The starting design was a 94-residue minibinder modelled against a bacterial DUF503 domain-containing protein, with one of its strands lying along a strand of the target. All structures and binding outcomes described here were predicted by computation, and none was measured experimentally.

Target sequence: MASTVAVGVARVVLHLPESGSLKSKRQVISGLLRRVRAEFQVAAAEVGERDRWQLAELAIACVSADGRHADEVLAAALAYIETHSAGARITDVSTELVRL

Starting design: MASIEHEVPELRVVVELSRESEESYVVKVFIYFYDEPDPDIPRRETGRISREDAEGQTFTVRMRGNKIVVYMKSDNTAEVYYNGEKISTLTLDQ

On binder strand 4, T46 and R48 formed backbone hydrogen bonds along target V93, T95 and L97, while R43 and R44 made salt bridges with target E82 and D92, respectively. Binder strand 5 met a helical surface, where Q57, T58 and T60 between them contacted target G67, R68, D71 and A75. Each variant was made from the best design so far, the incumbent, and compared with it.

## Variant 1: positions 48 and 53

With R to A at position 48 and D to E at position 53, the predicted binding outlook was strongly negative. Besides its backbone bonds, binder R48 had rested against target E96, whereas binder D53, in a loop, had only grazed target R99. The variant could not be placed reliably on the target, and this comparison could not separate the two mutations.

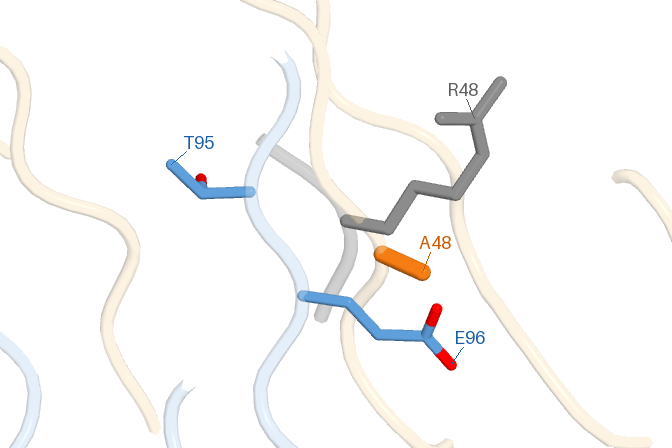
R to A at position 48, with the old side chain in gray, the new one in orange, and target T95 and E96 in blue. Each close-up shows one of several predicted models, with close polar atoms joined by dashes; the text counts only contacts that most of the models share.

## Variant 2: position 59

In silico, F to A at position 59 sharply lowered affinity for the target. Binder F59, on strand 5, had lain against target T95, and no dependable binding arrangement emerged without it. The ring may have filled space at the interface or supported the binder's own fold.

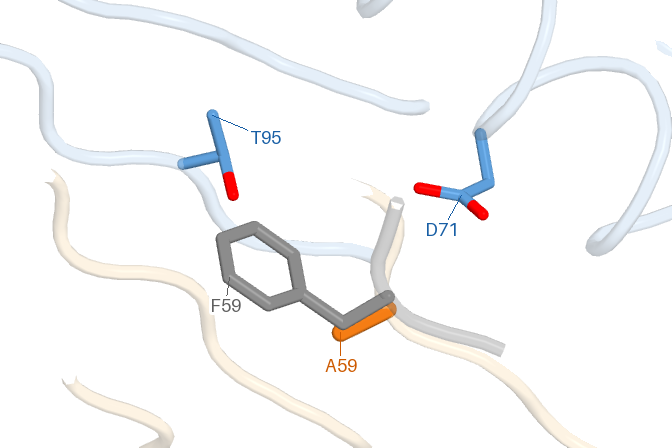
F to A at position 59, laid onto the earlier design's pose, with target D71 and T95.

## Variant 3: position 48

The binder with R to A at position 48 alone was a much weaker predicted hit than the incumbent. Its position on the target was again uncertain, so the mutation at position 53 was not needed for such a loss. Removing the side chain that met target E96 may have contributed, but there were no reliable new contacts to examine.

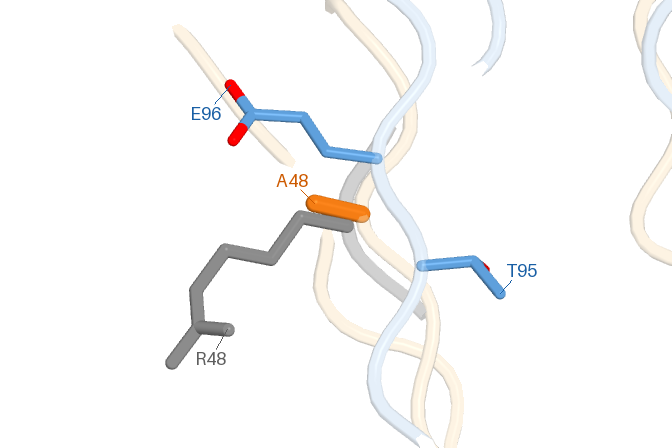
R to A at position 48, beside target T95 and E96.

## Variant 4: position 24

For S to R at position 24, the computed binding outlook was strongly positive, and this variant became the incumbent. Binder S24, on strand 3, had made no consistent contact, whereas the longer, positively charged arginine reached target E96 in a salt bridge that probably explained the gain. Elsewhere, binder R48 acquired a hydrogen bond to target S94, and binder Q57 lost its bond to target R99.

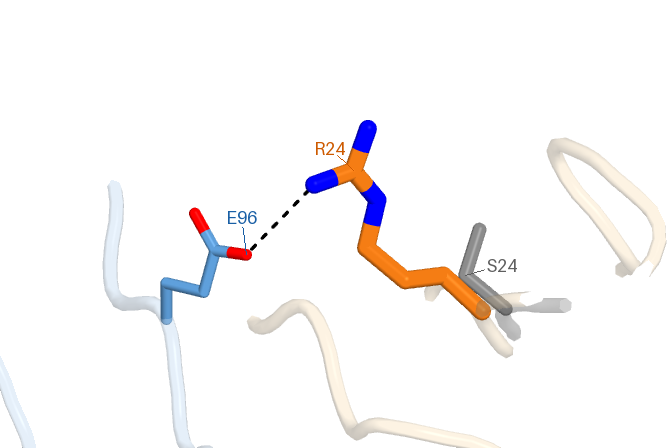
S to R at position 24, with target E96.

## Variant 5: position 24

R to T at position 24 was predicted to lower affinity greatly. Threonine, short and uncharged like the original serine, lost the salt bridge to target E96 and found no lasting contact in its place. This supported the inference that the position needed reach and positive charge, and binder R24 was retained.

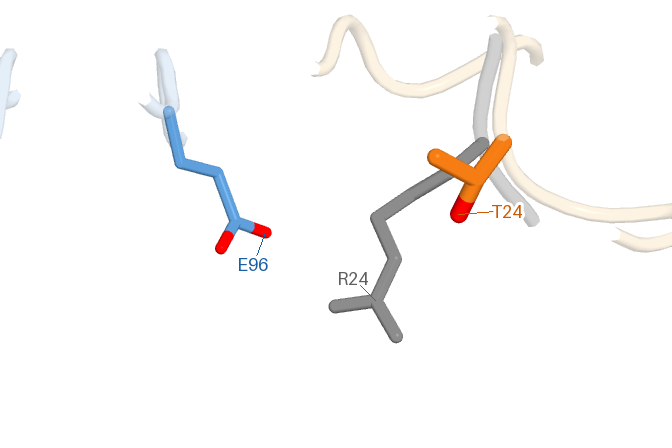
R to T at position 24, with target E96.

## Variant 6: position 43

The binder with R to A at position 43 was modelled as a far weaker hit than the incumbent. Alanine could not reproduce the salt bridge from binder R43 to target E82, and no well-defined complex was obtained. That charge pair may have anchored this part of strand 4 to the target's helix.

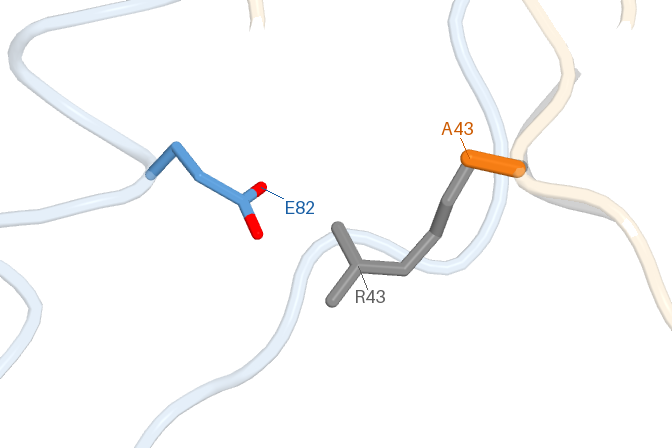
R to A at position 43, with target E82.

## Variant 7: position 48

With R to F at position 48, the predicted binding outlook was much poorer. Binder R48 had hydrogen-bonded to target S94 and leaned on target E96, while the variant had no trustworthy placement. An aromatic ring may have suited these polar neighbours badly, and bulk alone evidently did not substitute for arginine.

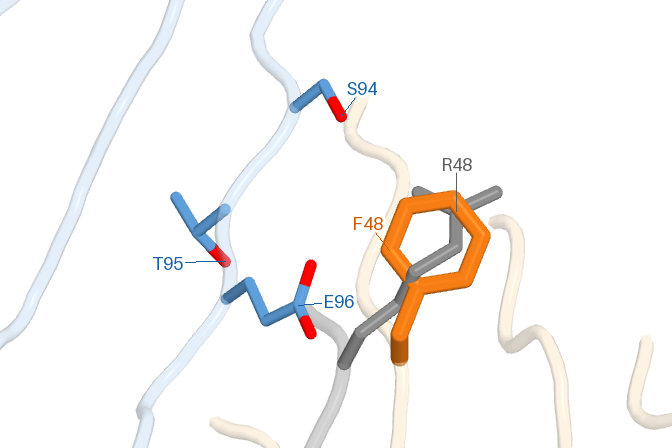
R to F at position 48, with target S94, T95 and E96.

## Variant 8: positions 24 and 43

In silico, R to T at position 24 together with R to E at position 43 reduced affinity steeply. The mutations removed the salt-bridge partners of target E96 and E82, and the binding geometry was left unresolved. Binder E43 might have repelled target E82, but the threonine had already been very costly alone, so the effect of charge reversal could not be isolated.

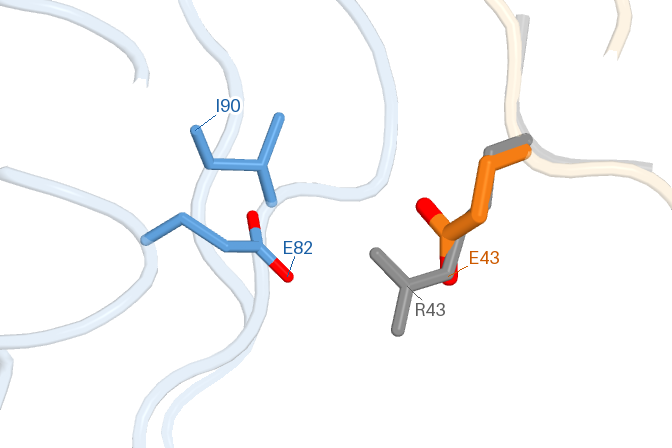
R to E at position 43, laid onto the earlier design's pose, with target E82 and I90.

## Variant 9: positions 25 and 62

The binder with Y to V at position 25 and R to L at position 62 was a far stronger predicted hit and replaced the incumbent. Neither residue at position 25, on strand 3, engaged the target consistently. On strand 5, binder L62 sat against target A75 as the arginine had. The new contacts lay on strand 4, where binder R44 formed backbone hydrogen bonds with target T91 and V93, and binder I49 met target L97.

Leucine may have better suited the nonpolar alanine surface, and valine, which favors strands, may have steadied the binder's sheet. Neither mutation could be credited separately, and both were carried forward with R24.

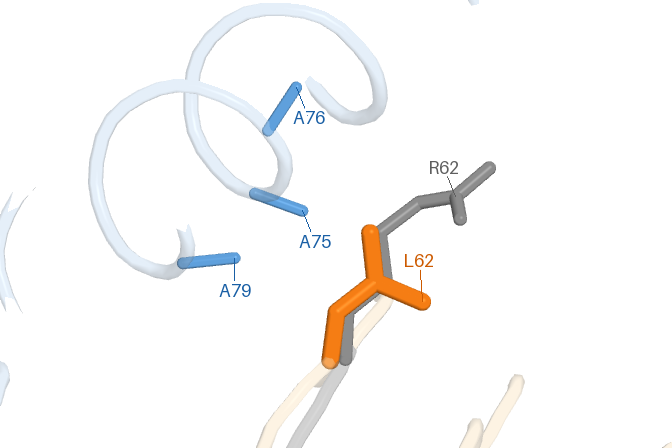
R to L at position 62, with target A75, A76 and A79.

## Variant 10: position 48

For R to S at position 48, the computed binding outlook was roughly neutral, and the incumbent stayed. Serine lost the hydrogen bond to target S94 but preserved the backbone pairing with target T95 and L97, while binder R24 added packing against target E96. This tolerance contrasted with the earlier alanine and phenylalanine results. Serine's polarity may have sufficed, or the extended strand pairing may have made this incumbent less dependent on the side chain.

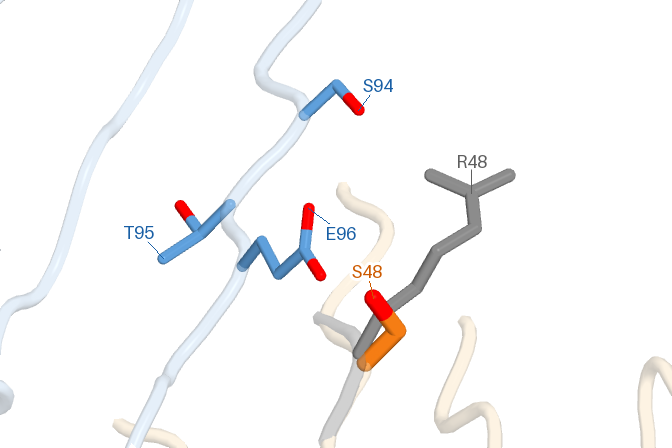
R to S at position 48, with target S94, T95 and E96.

## Variant 11: position 71

Y to W at position 71 left the modelled affinity about the same and was not adopted. On binder strand 6, both tyrosine and tryptophan only brushed target R68. The position appeared too peripheral for a larger ring to add useful contact.

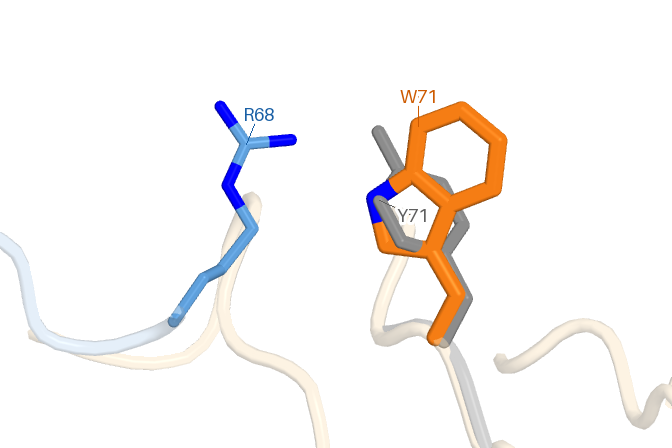
Y to W at binder position 71, with target R68.

## Variant 12: positions 48 and 57

The binder with R to L at position 48 and Q to E at position 57 was a much weaker computed hit than the incumbent. Binder L48 touched target E96 and kept the backbone bond to T95, but lost the bonds to target S94 and L97. Binder E57 stayed against target L97 and gained a salt bridge with R99, while giving up its contacts with target G67.

Binder R44 also lost its backbone bond to target T91, and binder I49 parted from target L97. The pairing thus seemed to loosen at both ends despite the new salt bridge, although neither mutation could be singled out.

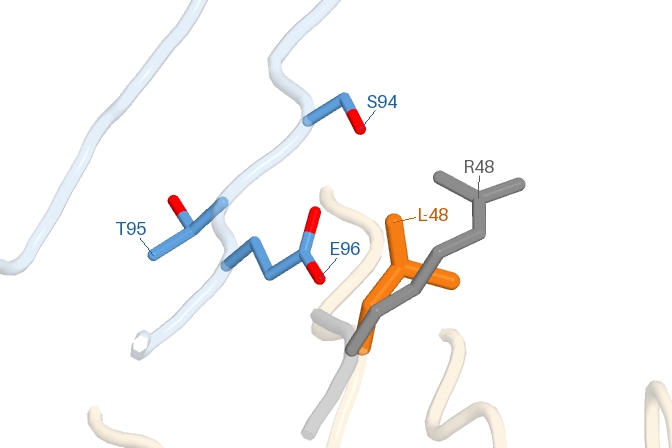
R to L at position 48, with target S94, T95 and E96.

## Variant 13: position 57

With Q to M at position 57, the predicted binding outlook was strongly negative. Methionine lay against target G67, L97 and R99, but lacked the amide with which glutamine had hydrogen-bonded to the G67 backbone. Binder R43 also lost contact with target I90, and binder R44 lost its backbone bonds to target T91 and V93. The glutamine may have helped align the binder in a way that nonpolar packing could not.

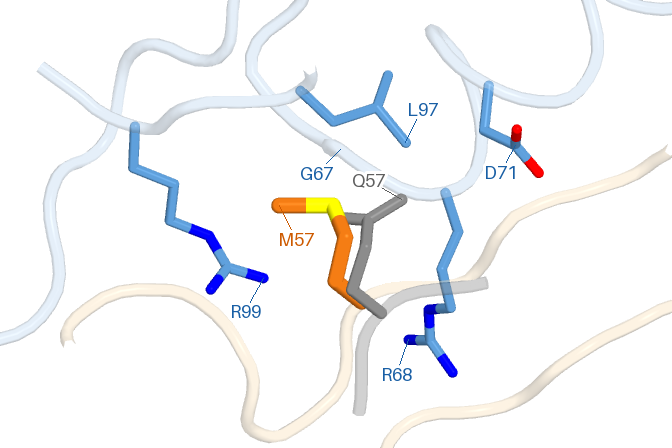
Q to M at position 57, with target G67, R68, D71, L97 and R99.

## Variant 14: position 44

In silico, R to K at position 44 lowered affinity. Binder R44 had combined a salt bridge to target D92 with backbone bonds to target T91 and V93, whereas lysine made only marginal contact with D92 and V93. Since the charge was conserved, arginine's reach and broad hydrogen-bonding guanidinium group probably mattered.

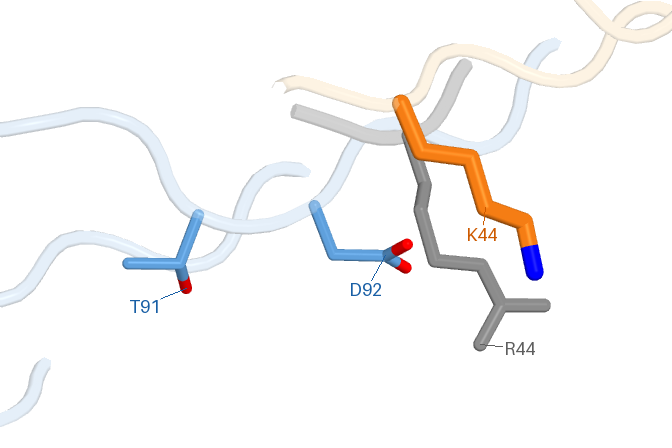
R to K at position 44, with target T91 and D92.

## Variant 15: positions 43 and 64

The binder with R to I at position 43 and R to E at position 64 was a far weaker predicted hit than the incumbent. Binder R43 had paired with target E82 and rested on target I90, while binder R64, in a loop, had no regular partner on the target. No convincing complex emerged. Loss of the E82 salt bridge would fit the other variants at position 43, but an effect of position 64 could not be excluded.

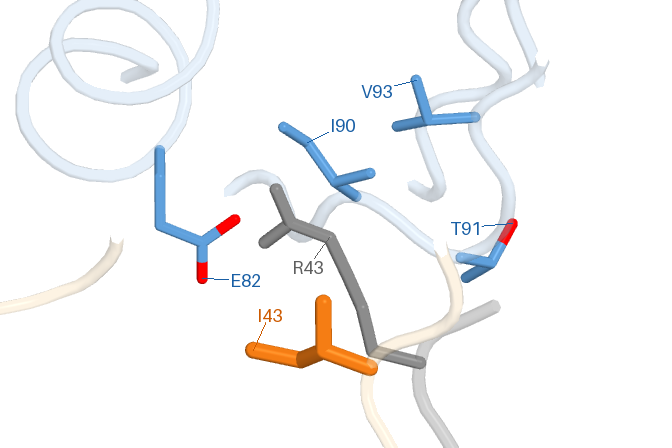
R to I at position 43, with target E82, I90, T91 and V93.

## Variant 16: position 58

For T to S at position 58, the modelled binding outlook was negative. Serine preserved the hydrogen bond to target D71 but lost threonine's packing against target R68, and the backbone bond from binder R44 to target T91 also disappeared. Threonine's methyl group therefore seemed to contribute a fit against the helix that the hydroxyl alone did not provide.

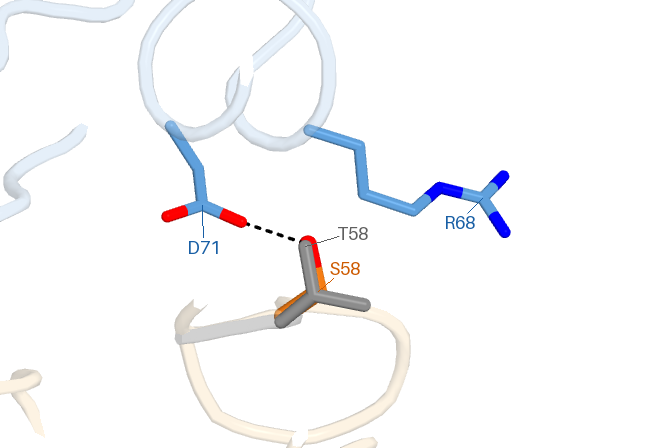
T to S at position 58, with target R68 and D71.

## Variant 17: position 45

E to F at position 45 raised the predicted affinity, and this variant became the incumbent. Both residues lay against target V93 from binder strand 4, but a hydrophobic ring was probably a better partner for valine than a charged glutamate. Binder R43 exchanged its packing on target I90 for a hydrogen bond to that residue's backbone, and came against target R89 despite their like charges. Binder L62 lost its contact with target A75.

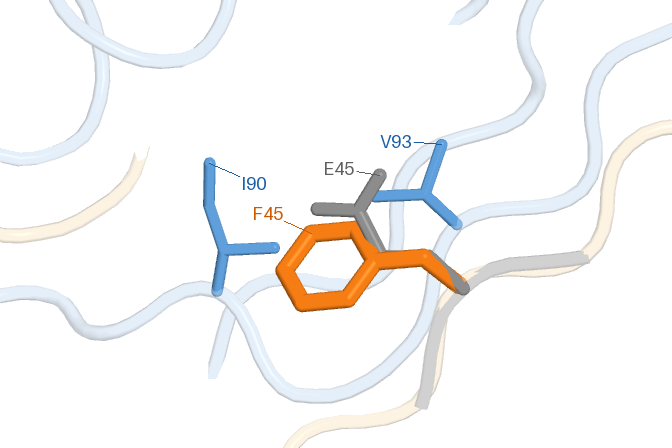
E to F at position 45, with target I90 and V93.

## The resulting design and the target's preferences

The best design overall was variant 17, which carried S to R at position 24, Y to V at position 25, E to F at position 45 and R to L at position 62. Its predicted binding was far better than that of the starting design, and its interface was modelled with confidence.

Final design: MASIEHEVPELRVVVELSRESEERVVVKVFIYFYDEPDPDIPRRFTGRISREDAEGQTFTVLMRGNKIVVYMKSDNTAEVYYNGEKISTLTLDQ

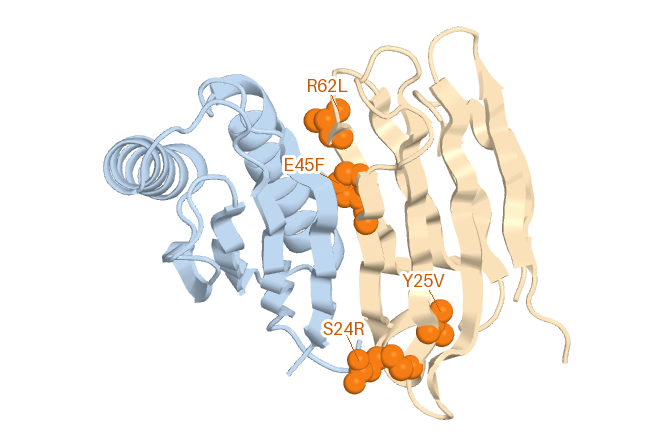
The whole final complex, with the target in pale blue, the binder in pale orange and the side chains that differ from the start as orange spheres.

The predictions favored a binder that paired its backbone, through positions 44, 46 and 48, with the target strand from T91 to L97. Around that pairing, they favored arginines at binder positions 24, 43 and 44, facing target E96, E82 and D92, respectively. Phenylalanines at binder positions 45 and 59 suited target V93 and T95. Toward the helix, the preferred binder residues were glutamine at 57, bonding to the backbone of target G67, and threonine at 58, engaging both target R68 and D71. Binder V25 and L62, the latter finally resting on target A79, were supported only as a pair.

The predictions argued against short or uncharged residues at binder positions 24 and 43, alanine at 59, and even modest substitutions such as lysine at 44, methionine at 57 or serine at 58. Position 48 accepted serine in a later incumbent, but alanine and phenylalanine were very costly in earlier ones, which left arginine the best-supported choice there.